# An antibody Fv against translation initiation factor IF-3

A histidine supplies the only aromatic side chain at this site on translation initiation factor IF-3 from Deltaproteobacteria. It lay in a helical stretch, near a strand and its flanking loops. All structures and binding effects here are a model's predictions, and none was tested at the bench.

Target sequence: MRRRPQKPRPTGASQYRINHQIRIPQIRVIGPEGDQLGIMSPDEARDIAVEAGLDLVEVAPTAKPPVCRIMDYGKFRYEQSKKVSSARSARVEIKTLRMRPKTDTHDMETITRKARSFLEKGDKVRFVMRLRGREQAHISLWITKLNAMVETLNDIATVIQTPRIEGRMITATIEPNNSSSQSSSSSSSSAPSTTTSSSSS

Starting Fv: VH: EVQLLESGGGLVQPGGSLRLSCAASGFTDNSYLETWVRQAPGKGLEWVSSIIIGFGNTYYADSVKGRFTISRDNSKNTLYLQMNSLRAEDTAVYYCAKIGLIVFSGVTQDLWGRGTLVTVSS VL: DIQMTQSPSSLSASVGDRVTITCRASQSLSVLLNWYQQKPGKAPKLLIYATSKLQSGVPSRFSGSGSGTDFTLTISSLQPEDFATYYCQQLVTNPLTFGQGTKLEIK

The two are predicted to dock like this:
């Protein structure tokens, strides 16, 4: 783990300055959709990131002022790590769906419908549940809630990562049962078929 | 295969200290709670302390709060219980456990060590 | 804290009997309750997780049921190897409390 401020690293599980590690008085902020949010303090930018359930990431520390982007840092690191080790499966995408421990039944159903739609298109789905303070005392409850939602998708999906703690989040990843039967407009896809089915992490 | 191995038990005088260790051999990537559970001779199971992997939050039974400290060395994959100000009522077999609830396809993690005896007596 | 109360504290039964052990929580657990078997000198062994799900390798004569605050472990036809102490545990929140145990003796 890196603690020192540093220029962006080129590869792998590189560490950027994120969230409270960003201490420069003024930064240029880019939103999650690529929209420019302007120049502001890191405190203001962190508030925006927290409201969106995302991270503030310093992507261009040498710019004047430094440029930060609001994004899902966990997903970004995963994709960077995968790009370094892999060069195939260009058609496979991982769609991230976010929730909170206290997401109500209606919103959970909406997330499930979105997940189902992505899986039908051949995409993998990554669920992210961010925990705050005292919610961590009930970790088993939140893992169980995520499991229950994932189980409703067992008819069309296979779990490739069971719910686990990742940073300040509980995450799980699922993939379509039948990447070739997408029969939709073209994208059939699968991970490389080497069978290292032991849980590698 | 994964094994949990406790060490550090023994005989100690009241007011003394011991540090228990629990080393995991092998890989356990889905654990989220590492736990100490104790059992006094002839008595039931008593939860003592847990640490949440990743978040690092620690929790203690009221009977040990302020005297015991749970910690983890991630580089050694080892769980510790520092026990200070020991009392006769702390005499027990101490188990380490990875007690998780992962309910995909009926799989859950249930890993317990064989236990280490702590005896507190003058 | 969630208190867990088991009953009975001890029980004698014959091989072939149907045995029922109950566990009551001071607050709702949803489904986050486990059952363990412990034989003398051994570590506990998970039998049932999430109220009713049978752990791999556990005989089908064991079953669990319940919801909310009231939970039951049932052994449908008692075998000699089922002589043990049984514990429930809640997993909703820390402290992850156990019931006080039920000692099952074979007549």
């Amino acid at each position: 783990m890196r603690r020192r401020p540093q220029k962006p690293r080129p590869t792998g599980a590189s560490q950027y300055r994120i969230n409270h590690q960003i201490r420069i008085p003024q930064i240029r902020v880019i939103g999650p959709e690529g929209d420019q949010l302007g120049i502001m303090s890191p405190d203001e930018a962190r508030d925006i990131a927290v409201e969106a359930g995302l991270d503030l990431v310093e992507v261009a520390p040498t710019a004047k002022p430094p440029v930060c982007r609001i994004m899902d840092y966990g997903k970004f690191r995963y994709e960077q790590s995968k790009k370094v080790s892999s060069a195939r499966s260009a058609r496979v995408e991982i769609k991230t769906l976010r929730m909170r421990p206290k997401t109500d039944t209606h919103d959970m159903e909406t997330i499930t419908r979105k997940a189902r739609s992505f899986l039908e298109k051949g995409d993998k789905v990554r669920f992210v549940m961010r925990l705050r303070g005292r919610e961590q005392a009930h970790i088993s409850l939140w893992i169980t809630k995520l499991n229950a939602m994932v189980e409703t998708l067992n008819d069309i999906a296979t779990v490739i990562q069971t719910p686990r703690i990742e940073g300040r989040m509980i995450t799980a990843t699922i993939e379509p049962n039948n990447s070739s039967s997408q029969s939709s407009s073209s994208s059939s896809s699968s991970a490389p078929s080497t069978t290292t089915s032991s849980s590698s992490s | 295969e994964v094994q949990l191995l406790e060490s550090g038990g023994g005989l100690v005088q009241p007011g003394g200290s011991l540090r228990l260790s629990c080393a995991a051999s092998g890989f356990t990537d889905n654990s989220y709670l590492e736990t100490w559970v104790r059992q006094a001779p002839g008595k039931g199971l008593e939860w003592v302390s847990s640490i949440i992997i990743g978040f690092g939050n620690t929790y203690y039974a009221d009977s040990v709060k302020g005297r015991f400290t749970i910690s983890r060395d991630n580089s050694k994959n080892t769980l510790y219980l520092q026990m200070n100000s020991l009392r006769a009522e702390d005499t027990a077999v101490y188990y380490c456990a990875k007690i998780g609830l992962i309910v995909f396809s009926g799989v859950t993690q249930d890993l317990w060590g064989r236990g280490t005896l702590v005896t507190v007596s003058s | 804290d969630i208190q867990m109360t088991q009953s009975p504290s001890s029980l004698s039964a014959s091989v072939g009997d149907r045995v029922t052990i109950t566990c009551r929580a001071s607050q709702s657990l949803s489904v986050l309750l486990n059952w363990y078997q412990q034989k003398p000198g051994k570590a506990p062994k998970l039998l049932i997780y999430a109220t009713s799900k049978l752990q791999s390798g556990v005989p089908s004569r064991f079953s669990g049921s319940g919801s909310g605050t009231d939970f039951t472990l049932t052994i449908s036809s008692l075998q000699p190897e089922d002589f043990a102490t049984y514990y429930c545990q809640q997993l909703v929140t820390n402290p992850l409390t156990f019931g006080q145990g039920t000692k099952l003796e074979i007549k």

Heavy- and light-chain residues carry the prefixes H: and L:, and target residues have none. Numbering is sequential along each chain. A script chose the mutations, and each mutant was compared with its parent, the best design up to that point.

In the starting model, CDR-L3 hydrogen-bonded to that histidine, His138, and to Ala137 and Ser140. H:Phe55 of CDR-H2 lay among Leu131, Gln136, Ile139, Ile165 and Arg168, while H:Phe104 of CDR-H3 covered a patch including Asn147 and Pro163.

## 1. H:S31N and H:G54A

The calculation strongly favored H:S31N with H:G54A, and this mutant became the parent. In CDR-H1, H:Ser31 had made no steady contact, whereas asparagine rested against Arg164 and Ile165 and hydrogen-bonded to the Ile165 backbone. In CDR-H2, the new alanine methyl turned a glancing contact with Ile165 into packing.

The pose shifted too: H:Leu101 gained Ile139 and a backbone hydrogen bond to Ser140, H:Ile102 reached Arg164, and H:Phe55 left Ile165. An amide suits an exposed strand backbone, but neither mutation could be credited alone.

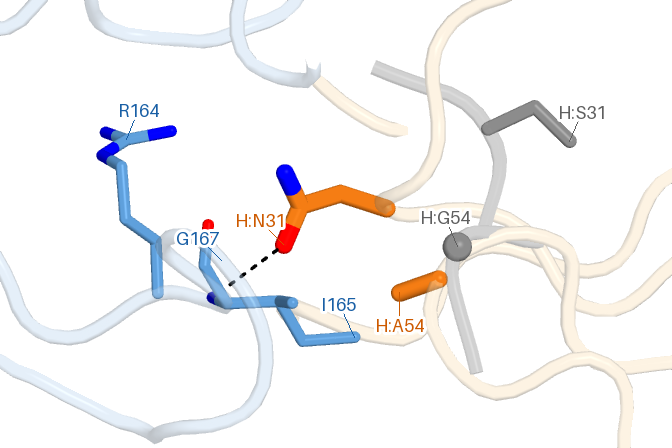
H:S31N and H:G54A near Arg164, Ile165 and Gly167, with the old binder laid onto the new pose, old side chains in gray, new ones in orange and target residues in blue. The close-ups each come from a single predicted structure, whose polar contacts are dashed; the text follows the consensus of the predictions, so the two can differ.

## 2. H:N57R, H:F104V, H:T108I and L:L32I

Together, H:N57R, H:F104V, H:T108I and L:L32I were disfavored. Arginine lost the hydrogen bond from H:Asn57 to Gln136. Valine only grazed Asn147, where H:Phe104 had spanned Ile143, Asn147 and Pro163. L:Ile32 kept Ser140 and Leu141 and added Thr144, while H:108 stayed off the interface. Backbone hydrogen bonds to Ser140 and Ala137 also disappeared. The changes at H:57 and H:104 seemed the likeliest costs.

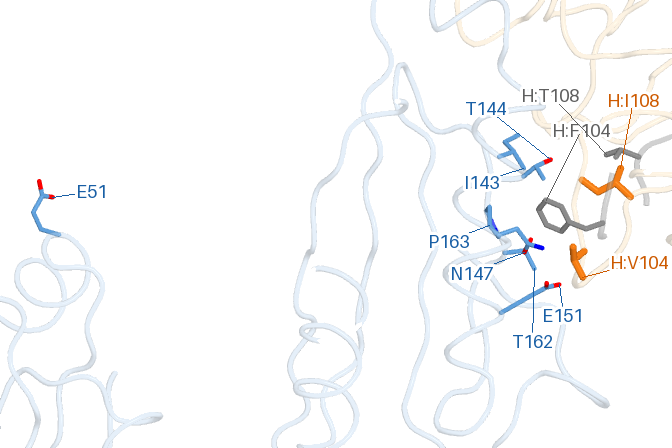
H:F104V and H:T108I, with target residues including Ile143, Asn147 and Pro163.

## 3. H:F55L

On its own, H:F55L was disfavored by the calculation. Leucine kept the ring's contacts with Gln136 and Arg168 but lost Leu131 and Ile139, and H:Asn57 stopped packing against Gln136. The smaller, branched side chain probably could not fill this partly hydrophobic recess as a flat ring did.

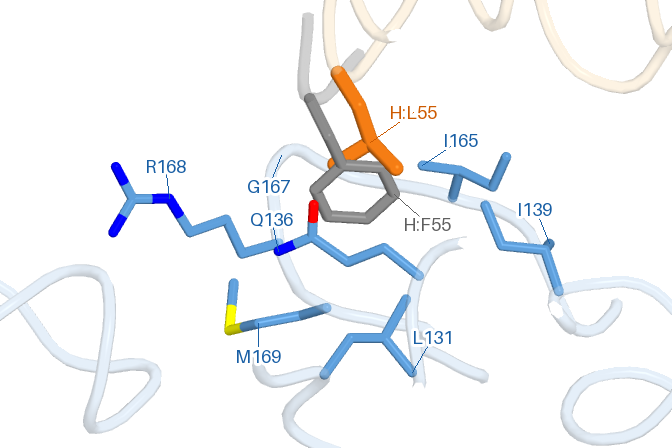
H:F55L among target residues including Leu131, Gln136, Ile139 and Arg168.

## 4. H:F27S and L:L32V

The pair H:F27S and L:L32V was strongly disfavored, and the model could not place the antibody reliably. H:Phe27 had made no steady target contact, but this residue commonly braces CDR-H1, so serine may have loosened the loop. Valine may also have been too short to replace L:Leu32 against Ser140 and Leu141.

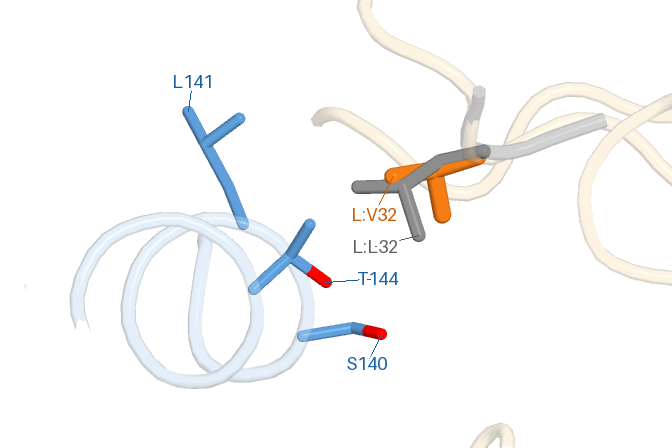
L:L32V laid onto the parent's pose beside Ser140, Leu141 and Thr144.

## 5. H:N30F, H:I52R, H:F104L and L:L32D

Combining H:N30F, H:I52R, H:F104L and L:L32D gave a heavily disfavored mutant whose binding geometry was uncertain. In the parent, H:Ile52 lay against Ile139 and L:Leu32 against Ser140 and Leu141. Charges are costly to bury beside such hydrophobic residues, a plausible cause. The mutant also lost the H:Phe104 ring and added bulk at H:30, which had only brushed Ile165.

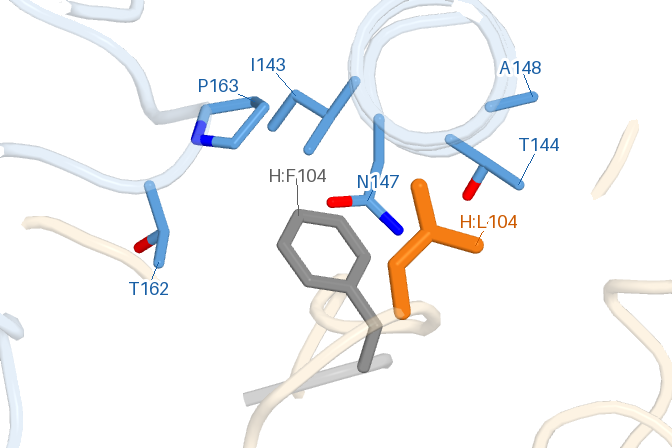
H:F104L laid onto the parent's pose, near Ile143, Asn147 and Pro163.

## 6. H:N30T, H:Y32H, L:L32I and L:L91N

The calculation was about indifferent to H:N30T, H:Y32H, L:L32I and L:L91N, so the parent stayed. H:30 still skimmed Ile165, L:91 still skimmed Ser140, and H:32 had no steady contact before or after. Isoleucine at L:32 preserved the packing against Ser140 and Leu141. Peripheral changes and a like-sized hydrophobic swap appeared tolerable together.

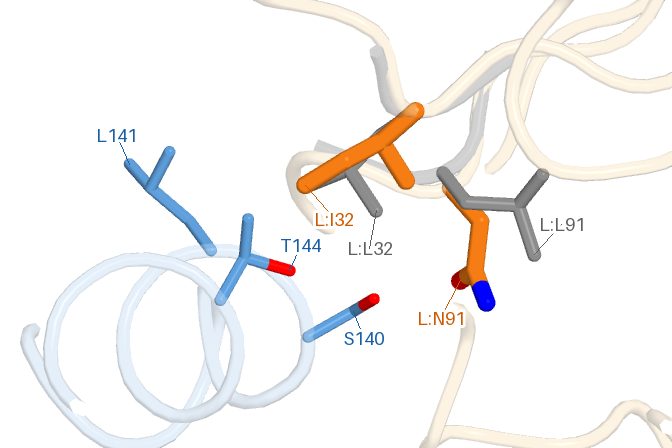
L:L32I and L:L91N beside Ser140, Leu141 and Thr144, with the old binder laid onto the new pose.

## 7. H:N57S

The single mutation H:N57S was favored and was carried forward. Asparagine had both packed against Gln136 and hydrogen-bonded to it, and serine kept just the hydrogen bond. The contacts did not explain the gain, although a compact hydroxyl might make that bond with less crowding.

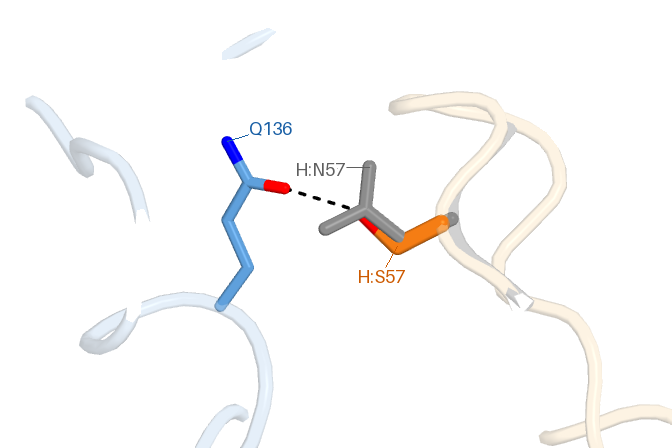
H:N57S beside Gln136, with the old binder laid onto the new pose.

## 8. H:I102L and L:V92F

H:I102L with L:V92F was disfavored by the calculation. In CDR-L3, phenylalanine retained the backbone hydrogen bond to His138 and added packing against His138 and Leu141. In CDR-H3, leucine kept Arg164 but gave up Ile143. Hydrogen bonds from H:Leu101 to Ser140 and from the L:Asn94 side chain to the Ala137 backbone were lost as well. Here the losses apparently outweighed the new aromatic contacts.

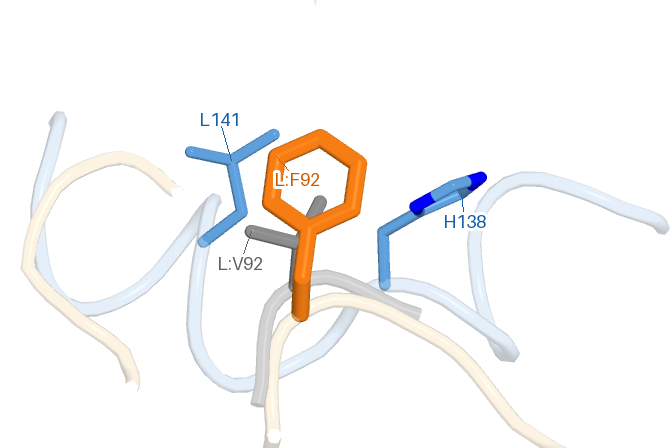
L:V92F beside His138 and Leu141.

## 9. H:F55L, H:S57I, L:L91R and L:N94Q

The calculation strongly disfavored H:F55L, H:S57I, L:L91R and L:N94Q as a set, yielding no dependable pose. Leucine at H:55 had already been unfavorable alone. Isoleucine could not supply the side-chain hydrogen bond of H:Ser57 to Gln136, and the longer glutamine may have upset the bonds between L:Asn94 and the Ala137 backbone. Arginine added bulk and charge near Ser140. Their separate effects were unresolved.

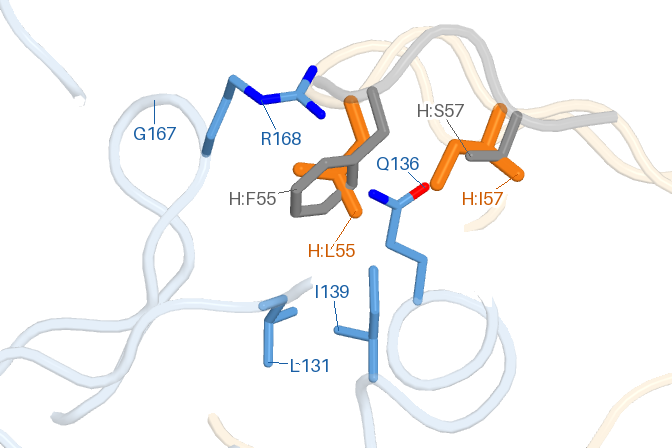
H:F55L and H:S57I laid onto the parent's pose, near Leu131, Gln136, Ile139 and Arg168.

## 10. H:L33I, H:I102L, H:V103I and L:V92F

The combination of H:L33I, H:I102L, H:V103I and L:V92F was favored, making it the new parent. As in mutant 8, L:Phe92 lay against His138 and Leu141, and H:Leu102 kept Arg164 but not Ile143. H:Ile33 came into light contact with Ile139 and Ser140, and H:Ile103 grazed Ile143 and Thr144, where valine had grazed Ser140 and Thr144.

H:Leu101 now reached Ile143 and Ile165, though it again lost its bond to Ser140, and H:Phe104 exchanged Pro163 for Thr144. Only H:L33I and H:V103I separated this mutant from mutant 8, so one or both reversed the outcome, perhaps by seating H:Leu101 better among the target's isoleucines.

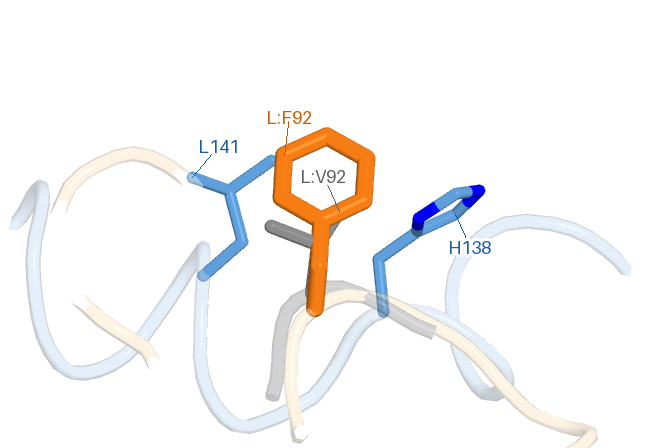
L:V92F with target residues His138 and Leu141.

## 11. H:N31Y

H:N31Y alone was strongly disfavored. Tyrosine still touched Arg164 but lost both the packing against Ile165 and the hydrogen bond to its backbone. The pose moved, breaking the H:Asp29 salt bridge to Arg164 and pulling H:Leu102 off that residue. CDR-H3 made some replacement contacts, with Thr144 and Pro163. The strand apparently suited a short amide better than a bulky ring.

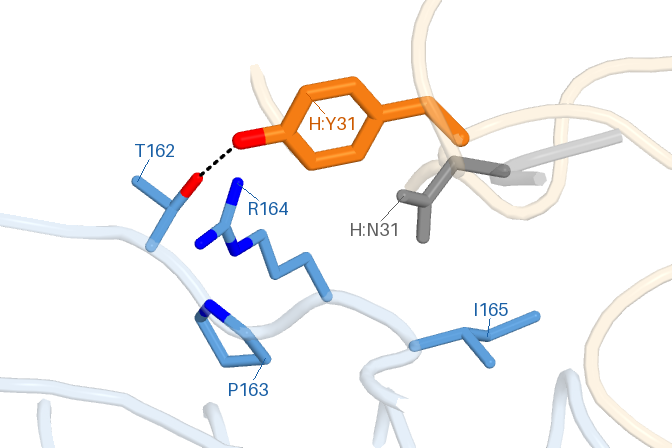
H:N31Y beside Thr162, Pro163, Arg164 and Ile165.

## 12. H:F55W, H:S57N, H:S105H and L:L32M

With H:F55W, H:S57N, H:S105H and L:L32M, the design was sharply disfavored and no trustworthy complex emerged. Tryptophan may have overfilled the recess around H:Phe55, and H:S57N undid a favored change. Histidine enlarged a residue that had just reached Thr162, while methionine put a more flexible chain where leucine had met Ser140 and Leu141. No single cause could be assigned.

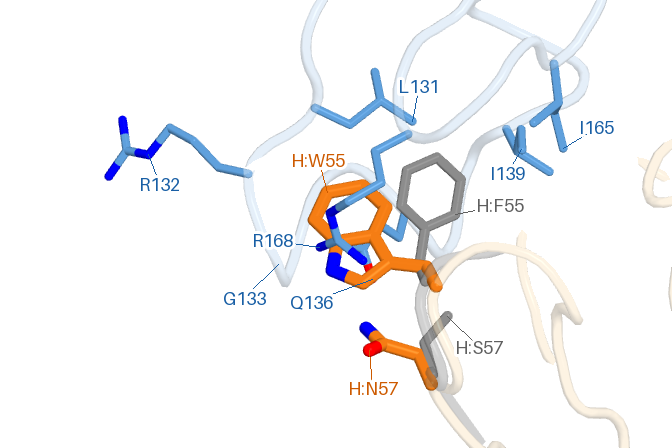
H:F55W and H:S57N laid onto the parent's pose, near Leu131, Gln136, Ile139 and Arg168.

## 13. H:I103L

H:I103L was essentially neutral in the calculation and was not kept. Isoleucine had lightly touched Ile143 and Thr144, and leucine lightly touched Ser140 and Thr144. Such loose contact probably left little to distinguish the isomers.

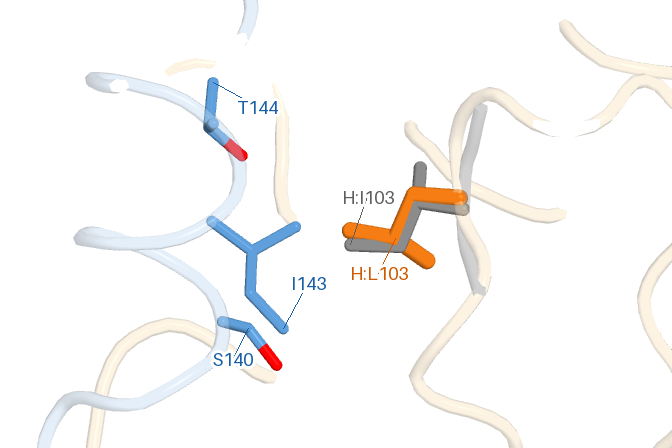
H:I103L near Ser140, Ile143 and Thr144.

## 14. H:F55L

In the current parent, H:F55L was strongly disfavored. The pose shifted, and leucine held Leu131, Gln136 and Arg168 and gained Ile165, but lost Ile139. That loss was shared with mutant 3, suggesting that the ring mattered partly for its reach to Ile139.

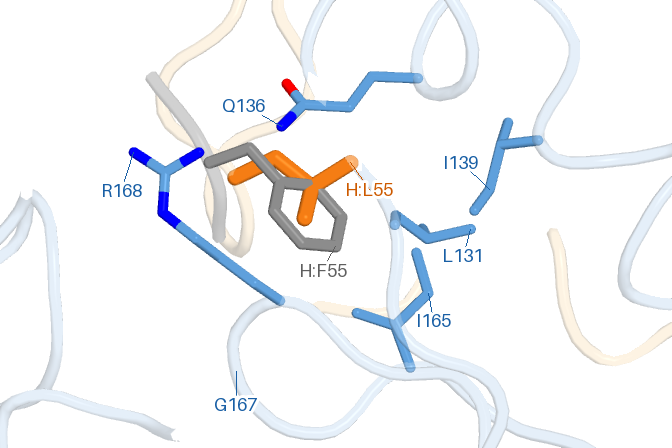
H:F55L near Leu131, Gln136, Ile139, Ile165 and Arg168, with the old binder laid onto the new pose.

## The final design

Mutant 10 was the best overall, strongly favored over the start and with a confidently predicted interface. It carried H:S31N, H:L33I, H:G54A, H:N57S, H:I102L, H:V103I and L:V92F.

Final Fv: VH: EVQLLESGGGLVQPGGSLRLSCAASGFTDNNYIETWVRQAPGKGLEWVSSIIIAFGSTYYADSVKGRFTISRDNSKNTLYLQMNSLRAEDTAVYYCAKIGLLIFSGVTQDLWGRGTLVTVSS VL: DIQMTQSPSSLSASVGDRVTITCRASQSLSVLLNWYQQKPGKAPKLLIYATSKLQSGVPSRFSGSGSGTDFTLTISSLQPEDFATYYCQQLFTNPLTFGQGTKLEIK

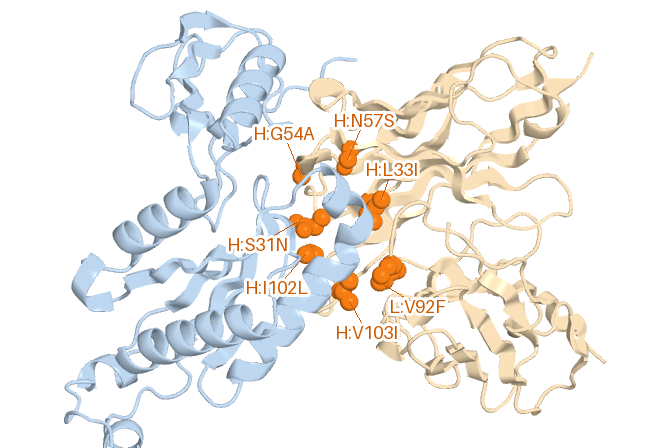
The final complex, with the target in pale blue, the binder in pale orange and side chains that differ from the start as orange spheres.

## What the predictions favored at this site

Single mutations gave the clearest preferences: phenylalanine over leucine at H:55, between Leu131, Gln136, Ile139 and Arg168; asparagine over tyrosine at H:31, bonding to the Ile165 backbone; and serine over asparagine at H:57, facing Gln136.

The other roles were inferred from contacts and combined mutations. Hydrophobic side chains at H:52, H:101, H:104 and L:32 covered Ile139, Leu141, Ile143 and Ile165. Acidic H:Asp29 paired with Arg164, while H:Tyr59 and L:92 to L:94 hydrogen-bonded to Ala137 and His138. L:Phe92 added packing but was favored only alongside the changes at H:33 and H:103.

The predictions argued against shrinking H:Phe55 or putting a bulky ring at H:31. More tentatively, they warned against charges at H:52 or L:32, smaller residues at H:27 or H:104, and losing the hydrogen bond to Gln136.